Interviewer: The target is endoribonuclease YoeB from Faecalicoccus.

Target sequence: MTRDLIKNAENEDFKDMRRYESDTEFVYEIYFSKTALEGLKQLEKLNLINQARDLLELIQKDPFAQPPQYNKLVGNLDGFYSHRINIHHRLIYKVYEEEKKIKVLQL

Starting antibody Fv, numbered sequentially along each chain: VH: EVQLVQSGAEVKKPGASVKVSCKASGYNFTSYFTHWVRQAPGQGLEWIGGIHLNFRLRVYRRKFQGRVTMTADTSTSTVYMELSSLRSEDTAVYYCARLNDGGAFDVWGQGTLVTVSS VL: DVQVTQSPSSLSASVGDRVTITCRSSQSLLSSNGKNDLSWYLHKPGKAPQLLIYEASNRASGVPDRFSGSGSGTDFTLTISSLQPEDFATYYCMQDQHNPITFGQGTKVEIK

In silico complex, binder last:
């Protein structure tokens, strides 16, 4: 189920995704899938939007920055990365290095 | 009471720009997408794009990409839509609308007529 | 773009009639959470559109019981069980499952 949502989100064209509005200089443009937007609604209801924003600011400058630690996913999710927002929630993203773009696939 | 109040009618020449305001009251507008939808004379409803301040997100329909900019002023609870390089086919009533959690527009502004004529 | 097509484009009816309007989507509107991202609006000239139904079947706050929505996937129906004088308007369906958001072409309900 989660695997299918991430794969569907991966296939969305950047032109049809919602773009993160950056207030600061950045290296990577960030785009949200429909699934990720549903997750953002939940994070706002749980009062976790600031934690998500902090991670978004981090990855838009360097998607591989540590700390905090990211995880490189494997198997069916090979090529995707995650950051933990809290014990229950993760930011899942894919980096398009040539285009300097990031798809946020799940929150 | 929840409402969206838009700026008044505009008359513009081709090639100009227009900036329409949409003031929210009665709710925390930073927590919802505000979208823009227009209706040209004798036509149906056409979605333009939207903005969400808490998530810092914007989305524009592809045909408007490059001509439309959506911004907001949190101190006045106002969302703006600016459409540039106006053409006669941009003549329409422009509505702002709040997207609810169910994916529907549950609150609409009263509409702003923009007339583009040479 | 996902097309949503309404049928009929217009109809004439009398107060008290049962009215049915259909909306057909070129792609499924069923989201991963089991909800259909399909909504219905009423629009009268000179006024803002008014939400009637969201998630295919949920009535919006303040909307009379005579309005109901049904369907799933690609086929959806708005039913007005007993048409009232204030119901003469143009009705639109809208989908937000797929980007971009798209509306049906509208169904004009006129007094006979």
């Amino acid at each position: 189920m989660t695997r299918d949502l991430i794969k569907n989100a991966e296939n969305e064209d950047f032109k049809d995704m919602r773009r993160y509005e950056s207030d600061t200089e950045f290296v990577y443009e960030i785009y949200f899938s429909k699934t990720a937007l549903e997750g953002l609604k939940q994070l706002e209801k749980l009062n976790l939007i600031n934690q998500a924003r902090d991670l978004l600011e981090l990855i838009q400058k360097d998607p591989f920055a540590q700390p905090p630690q990211y995880n490189k996913l494997v198997g069916n999710l090979d090529g995707f990365y995650s950051h933990r927002i809290n014990i229950h929630h993760r930011l899942i993203y894919k980096v398009y290095e040539e285009e300097k773009k990031i798809k946020v696939l799940q929150l | 009471e929840v409402q969206l109040v838009q700026s008044g009618a505009e008359v513009k020449k081709p090639g100009a720009s227009v900036k329409v305001s949409c003031k929210a009251s009665g709710y925390n507008f930073t927590s919802y997408f505000t979208h823009w939808v227009r209706q040209a004379p004798g036509q149906g409803l056409e979605w333009i794009g939207g903005i969400h301040l808490n998530f810092r997100l914007r989305v524009y329909r592809r045909k408007f990409q490059g001509r439309v900019t959506m911004t907001a002023d949190t101190s006045t609870s106002t969302v703006y839509m600016e459409l540039s390089s106006l053409r006669s086919e941009d003549t329409a009533v422009y509505y702002c609308a709040r997207l609810n959690d169910g994916g529907a527009f549950d609150v609409w502004g009263q509409g702003t007529l923009v007339t583009v004529s040479s | 773009d996902v097309q949503v097509t309404q049928s009929p484009s217009s109809l004439s009816a009398s107060v008290g009639d049962r009215v049915t309007i259909t909306c057909r989507s070129s792609q499924s509107l069923l989201s991963s959470n089991g909800k259909n991202d399909l909504s219905w609006y009423l629009h009268k000239p000179g006024k803002a559109p008014q939400l009637l139904i969201y998630e295919a079947s949920n009535r919006a706050s303040g909307v009379p019981d005579r309005f109901s929505g049904s369907g799933s996937g690609t086929d959806f129906t708005l039913t007005i069980s007993s048409l009232q004088p204030e119901d003469f308007a143009t009705y639109y369906c809208m989908q937000d499952q797929h980007n971009p958001i798209t509306f049906g072409q509208g169904t004009k309900v006129e007094i006979k």

Every structure and binding outcome discussed here is computed, not measured.

The first candidate changes light Asp96 to Leu. What happens?

Designer: Predicted affinity decreases sharply. In the starting design, our baseline, this CDR-L3 aspartate forms salt bridges with target Arg18 and Lys34. Leucine cannot pair with either charge, which probably explains the loss, though the candidate's binding position is uncertain.

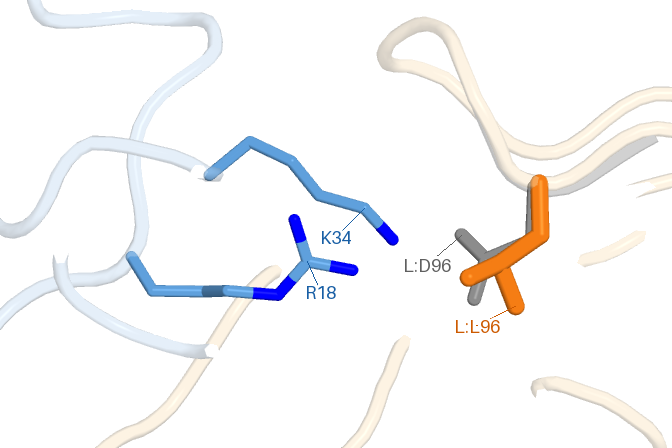
Light Asp96 to Leu is overlaid on the baseline pose, with the old side chain gray, the new one orange, and target Arg18 and Lys34 blue. Dashes in these pictures mark polar contacts in a single prediction; the text goes by what most predictions agree on, which may be fewer bonds.

Interviewer: What about heavy Ser31 to Lys with heavy Leu57 to Phe?

Designer: The pair underperforms badly in silico. Heavy Ser31 in CDR-H1 hydrogen-bonds to target Glu44, while heavy Leu57 in CDR-H2 rests against target Tyr20, Phe32 and Leu37. A ring might crowd that patch, but no reliable complex emerges, and neither change can be blamed alone.

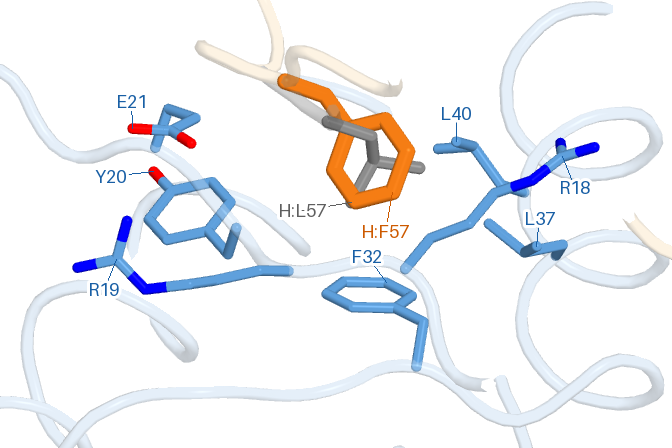
Heavy Leu57 to Phe is shown near target Tyr20, Phe32 and Leu37.

Interviewer: And heavy His52 to Arg?

Designer: Predicted affinity increases, so this becomes the baseline. The CDR-H2 histidine only grazes target Glu44, whereas the longer arginine reaches target Leu40. Nearby, heavy Phe55 leaves target Glu44 and gains target Phe32, Ala52 and Leu56, suggesting better hydrophobic burial.

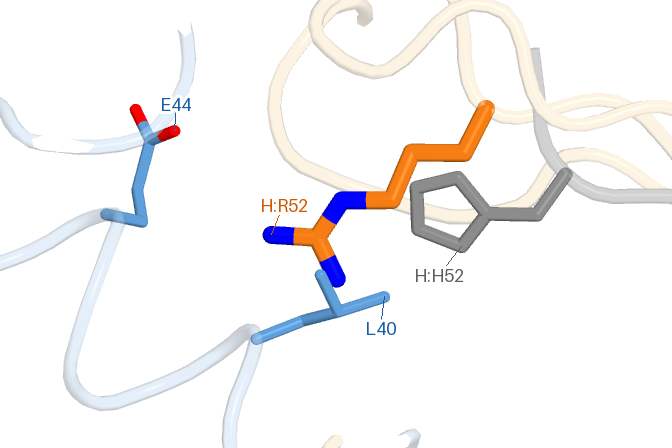
Heavy His52 to Arg appears beside target Leu40 and Glu44.

Interviewer: How does heavy Phe55 to Tyr fare?

Designer: It is expected to hurt. Phenylalanine occupies a largely hydrophobic pocket. Tyrosine keeps target Leu40 and Ile49 and hydrogen-bonds to target Glu44, but loses target Phe32, Leu56 and Leu107, among others. Heavy Ser31 also loses its hydrogen bond. In this setting, the new bond apparently fails to repay those losses.

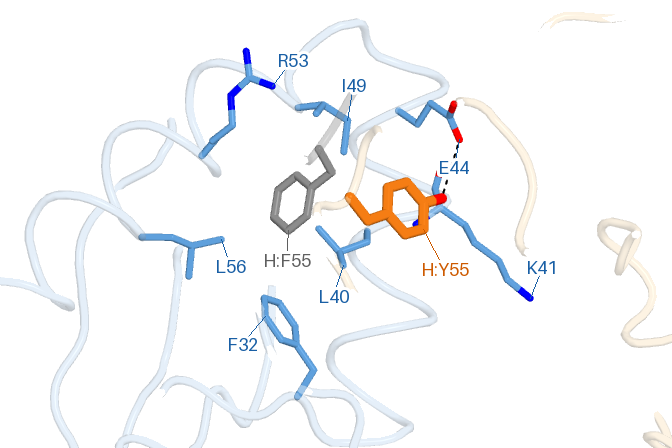
Heavy Phe55 to Tyr is shown among target Phe32, Leu40, Glu44 and Ile49.

Interviewer: Suppose we combine light Ser31 to Thr and light Asp37 to Lys?

Designer: Predicted affinity is far lower. In the baseline's CDR-L1, Ser31 hydrogen-bonds to target Glu38 and Asp37 pairs with target Lys34. The new contacts are uncertain. Repulsion between lysines is a plausible cause, although the threonine may contribute.

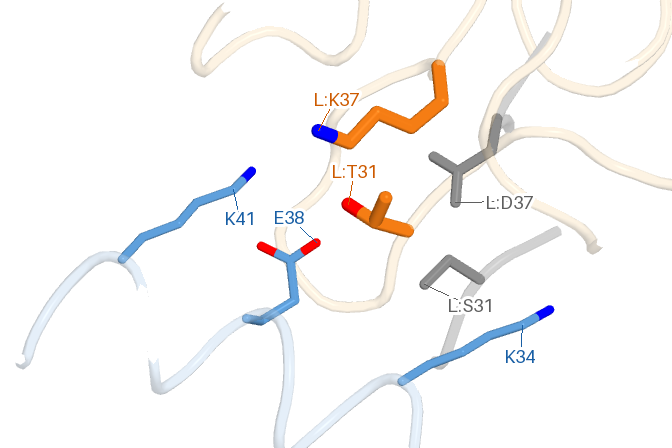
Light Ser31 to Thr and Asp37 to Lys appear with target Lys34, Glu38 and Lys41.

Interviewer: What does heavy Arg58 to Lys do?

Designer: It is computed to be strongly unfavorable. This CDR-H2 arginine touches target Glu21 and forms a salt bridge with target Asp23. Lysine keeps the first contact and gains a backbone hydrogen bond with target Arg19, but loses the bridge, which may matter in this particular baseline.

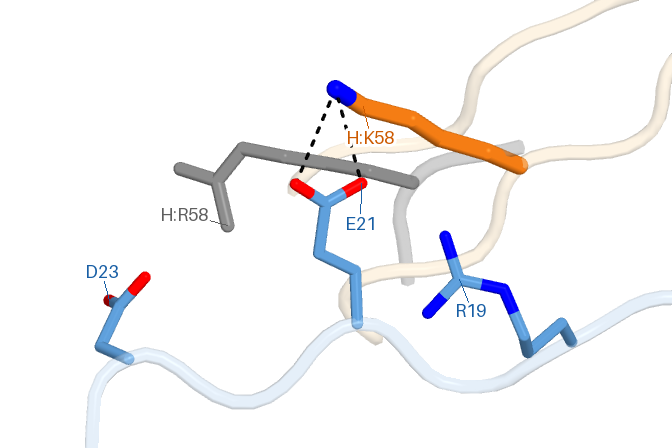
Heavy Arg58 to Lys is drawn with target Arg19, Glu21 and Asp23.

Interviewer: How about heavy Phe55 to Tyr with light Asn99 to Thr?

Designer: Predicted affinity decreases steeply. Light Asn99 in CDR-L3 lies against target Asp16 and Met17, hydrogen-bonding to the latter's backbone. Tyrosine alone costs less, so threonine seems to add a penalty here, but without a dependable structure the contacts cannot say why.

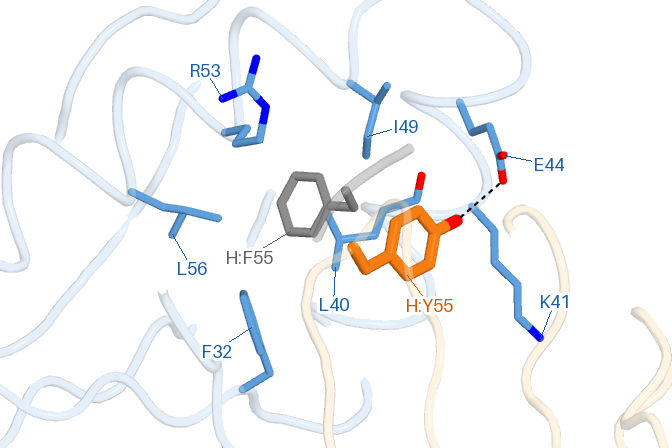
Heavy Phe55 to Tyr appears near target Phe32, Leu40 and Glu44.

Interviewer: And heavy Phe55 to Tyr with heavy Gly103 to Asp?

Designer: This candidate outperforms the baseline in silico, and both changes carry forward. The CDR-H3 glycine has no lasting target contact, while aspartate bridges to target Lys34 and Lys41, despite target Glu38 nearby. Heavy Tyr55 trades part of the pocket for target Leu37, Lys41 and a hydrogen bond to Glu44. Heavy Arg62 gains a salt bridge with target Asp13, while light Asp96 loses its bridge to target Arg18. Since tyrosine alone is unfavorable, the aspartate appears to tip the balance.

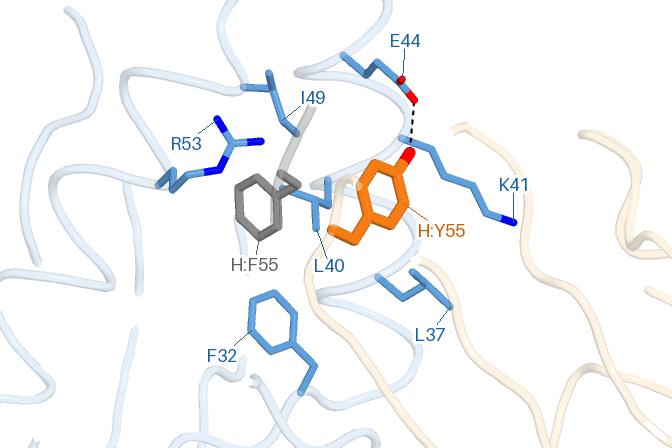
Heavy Phe55 to Tyr is shown with target Leu37, Leu40, Lys41 and Glu44.

Interviewer: What follows from heavy Leu57 to Glu?

Designer: Predicted affinity is much lower. Leucine now nestles against target Arg18, Tyr20 and Phe32. The candidate cannot be placed reliably, but burying a charge against those aromatic rings is probably costly, even beside an arginine.

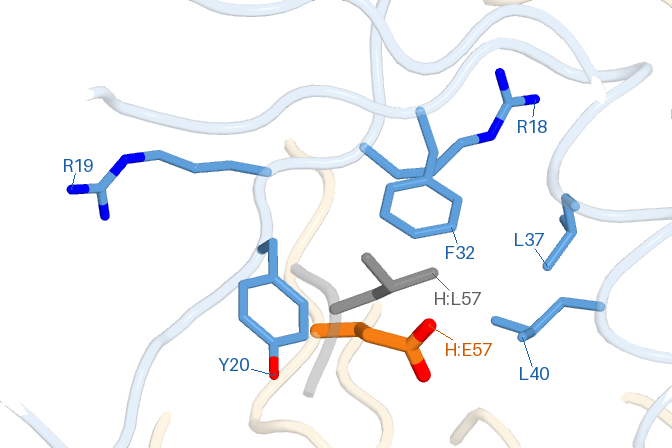
Heavy Leu57 to Glu is overlaid on the baseline pose near target Arg18, Tyr20 and Phe32.

Interviewer: What if heavy Arg58 to Lys accompanies light Asn99 to Thr?

Designer: Together they are expected to help, and both join the baseline. Lysine preserves the backbone bond with target Arg19 and contact with Glu21, though it loses a salt bridge to the latter. Threonine, like asparagine, hydrogen-bonds to target Arg18 and the Asp16 backbone. These contacts don't explain the gain. However, heavy Arg58 here has no bridge to target Asp23 to lose, which may make it easier to replace than before.

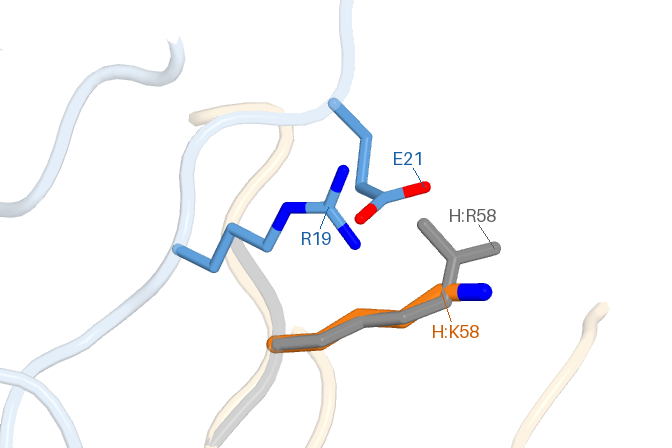
Heavy Arg58 to Lys appears beside target Arg19 and Glu21.

Interviewer: How do heavy Leu57 to Asp and light Asp37 to Phe do together?

Designer: They are computed to be highly unfavorable. One puts a charge where leucine meets target Tyr20 and Phe32, and the other removes a salt bridge to target Lys34. Either could be responsible, and the prediction settles on no clear arrangement.

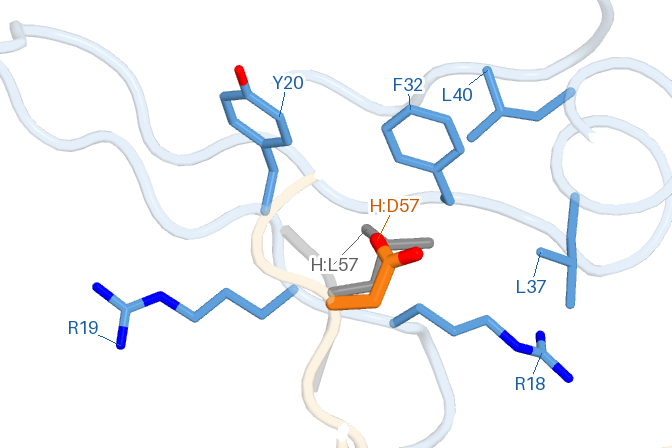
Heavy Leu57 to Asp is overlaid on the baseline pose beside target Arg18, Tyr20 and Phe32.

Interviewer: And heavy Phe33 to Tyr with heavy Leu57 to Phe?

Designer: Predicted affinity decreases greatly. Heavy Phe33 in CDR-H1 leans on target Leu37, and heavy Leu57 on target Arg18, Tyr20 and Phe32. The new contacts are unresolved. Both candidates with heavy Phe57 fare poorly, hinting at limited room, but neither isolates that change.

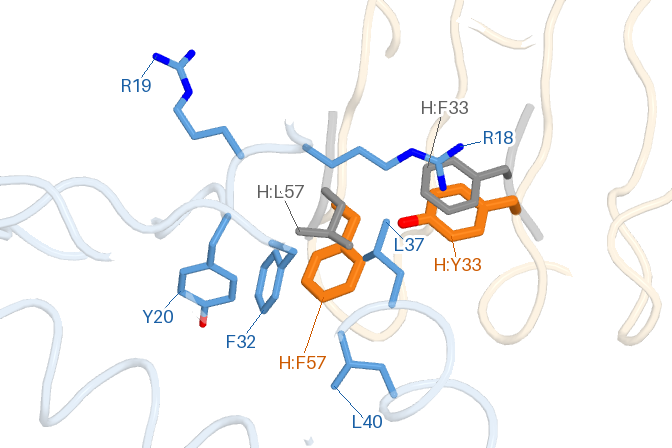
Heavy Phe33 to Tyr and Leu57 to Phe are drawn with target Tyr20, Phe32 and Leu37.

Interviewer: What about heavy Tyr55 to Phe with heavy Arg56 to Val?

Designer: That combination underperforms in silico. Phenylalanine regains target Phe32 and Leu56 but gives up the hydrogen bond to target Glu44. Valine keeps the backbone bond with target Glu21 yet loses arginine's salt bridges to target Asp23 and Glu57. Those losses may outweigh the recovered packing, though the two effects cannot be separated.

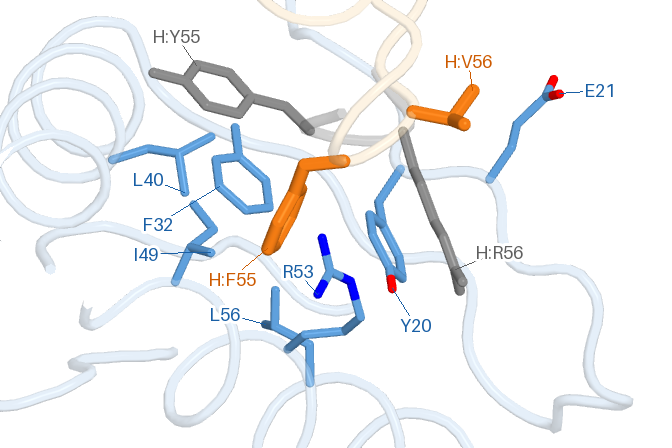
Heavy Tyr55 to Phe and Arg56 to Val appear with target Tyr20, Glu21, Phe32 and Leu56.

Interviewer: Suppose heavy Tyr55 to Phe comes with light Thr99 to Glu?

Designer: The pair is expected to hurt considerably. Phenylalanine returns to its pocket, and glutamate forms a salt bridge with target Arg18. However, these positions lose their hydrogen bonds to target Glu44 and the Asp16 backbone, and heavy Arg62 loses its bridge to target Asp13. With gains elsewhere too, the contacts don't readily explain so large a drop.

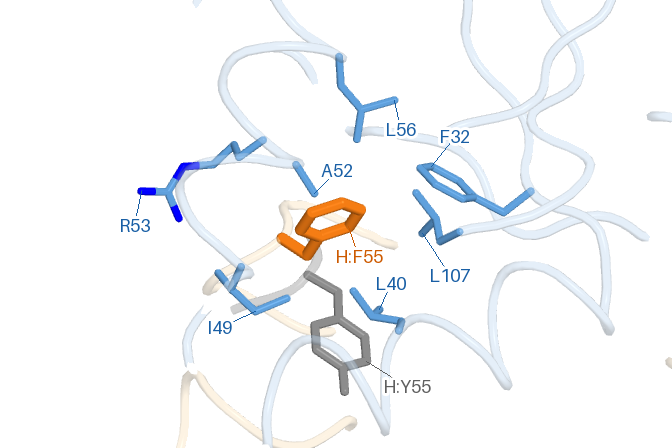
Heavy Tyr55 to Phe is shown among target Phe32, Leu40, Ile49 and Leu56.

Interviewer: What happens with heavy Lys58 to Trp?

Designer: Predicted affinity is about the same, so lysine stays. Tryptophan lies against target Arg19 instead of Glu21 and retains the backbone hydrogen bond with target Arg19. That bond needs no particular side chain, which may explain the tolerance in this baseline.

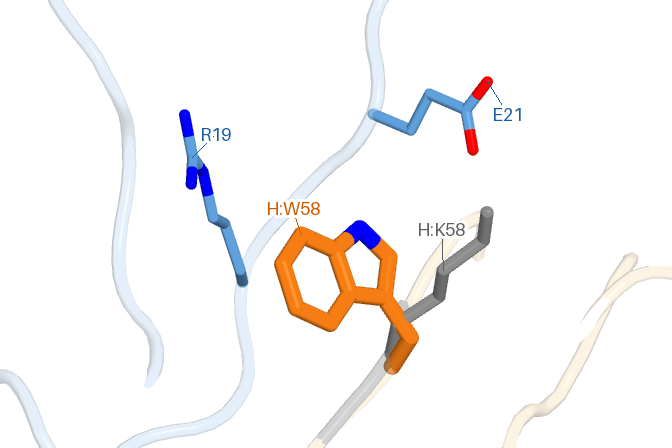
Heavy Lys58 to Trp is drawn beside target Arg19 and Glu21.

Interviewer: And heavy Arg52 to Trp with heavy Tyr55 to Lys?

Designer: This candidate underperforms by a wide margin in silico. Heavy Arg52 now forms a salt bridge with target Glu44, and heavy Tyr55 hydrogen-bonds to it while covering target Leu37, Leu40 and Ile49. Losing the arginine's charge or the tyrosine's ring could disrupt this cluster, but there is no trustworthy pose to check.

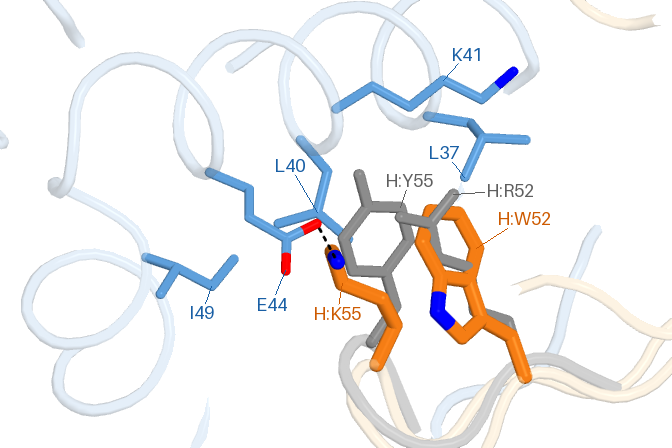
Heavy Arg52 to Trp and Tyr55 to Lys appear near target Leu40, Glu44 and Ile49.

Interviewer: How does light Thr99 to Val fare?

Designer: It is computed to be roughly neutral, and threonine stays. Valine has a similar shape and still touches target Asp16, but loses the hydrogen bonds to that residue's backbone and to target Arg18. Those bonds seem to add little net benefit here.

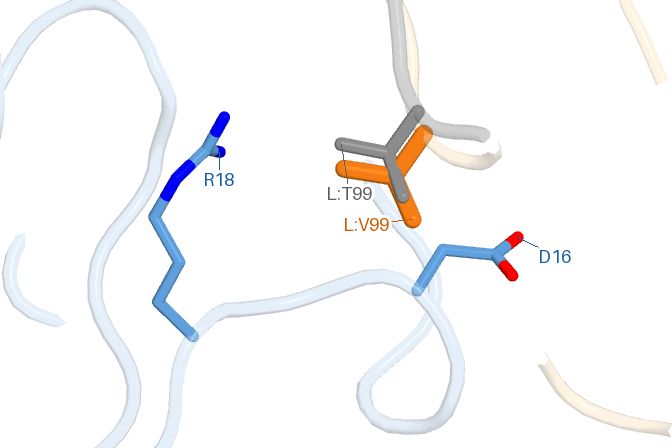
Light Thr99 to Val is shown with target Asp16 and Arg18.

Interviewer: Which design comes out best overall?

Designer: The one carrying heavy His52 to Arg, Phe55 to Tyr, Arg58 to Lys and Gly103 to Asp, plus light Asn99 to Thr. Its predicted affinity is far higher than the starting design's, and its interface is modelled with confidence.

Its sequence is: VH: EVQLVQSGAEVKKPGASVKVSCKASGYNFTSYFTHWVRQAPGQGLEWIGGIRLNYRLKVYRRKFQGRVTMTADTSTSTVYMELSSLRSEDTAVYYCARLNDGDAFDVWGQGTLVTVSS VL: DVQVTQSPSSLSASVGDRVTITCRSSQSLLSSNGKNDLSWYLHKPGKAPQLLIYEASNRASGVPDRFSGSGSGTDFTLTISSLQPEDFATYYCMQDQHTPITFGQGTKVEIK

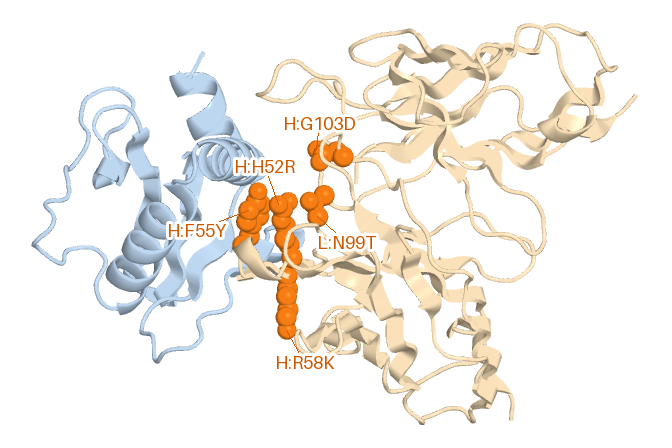
The whole final complex shows the target in pale blue and the binder in pale orange, with side chains that differ from the start as orange spheres.

Interviewer: So what does this target want from a binder?

Designer: The predictions favor acidic side chains around target Lys34: light Asp37, light Asp96 and heavy Asp103, which also reaches target Lys41.

In CDR-H2, they favor hydrophobic packing flanked by positive charge. Heavy Leu57 sits against target Tyr20 and Phe32, and an aromatic ring at heavy 55 covers target Leu40 and Ile49, with tyrosine coming out ahead only alongside heavy Asp103. Heavy Arg52 pairs with target Glu44, and heavy Arg56 with target Asp23 and Glu57. The backbones of heavy 56 and 58 hydrogen-bond to target Glu21 and Arg19.

The predictions argue against removing the light-chain aspartates, putting an acid at heavy 57 or, less certainly, enlarging that leucine. In the final setting, heavy 58 accepts tryptophan and light 99 accepts valine, but both positions depend on context: a change computed to hurt on one baseline can be part of an improvement on another.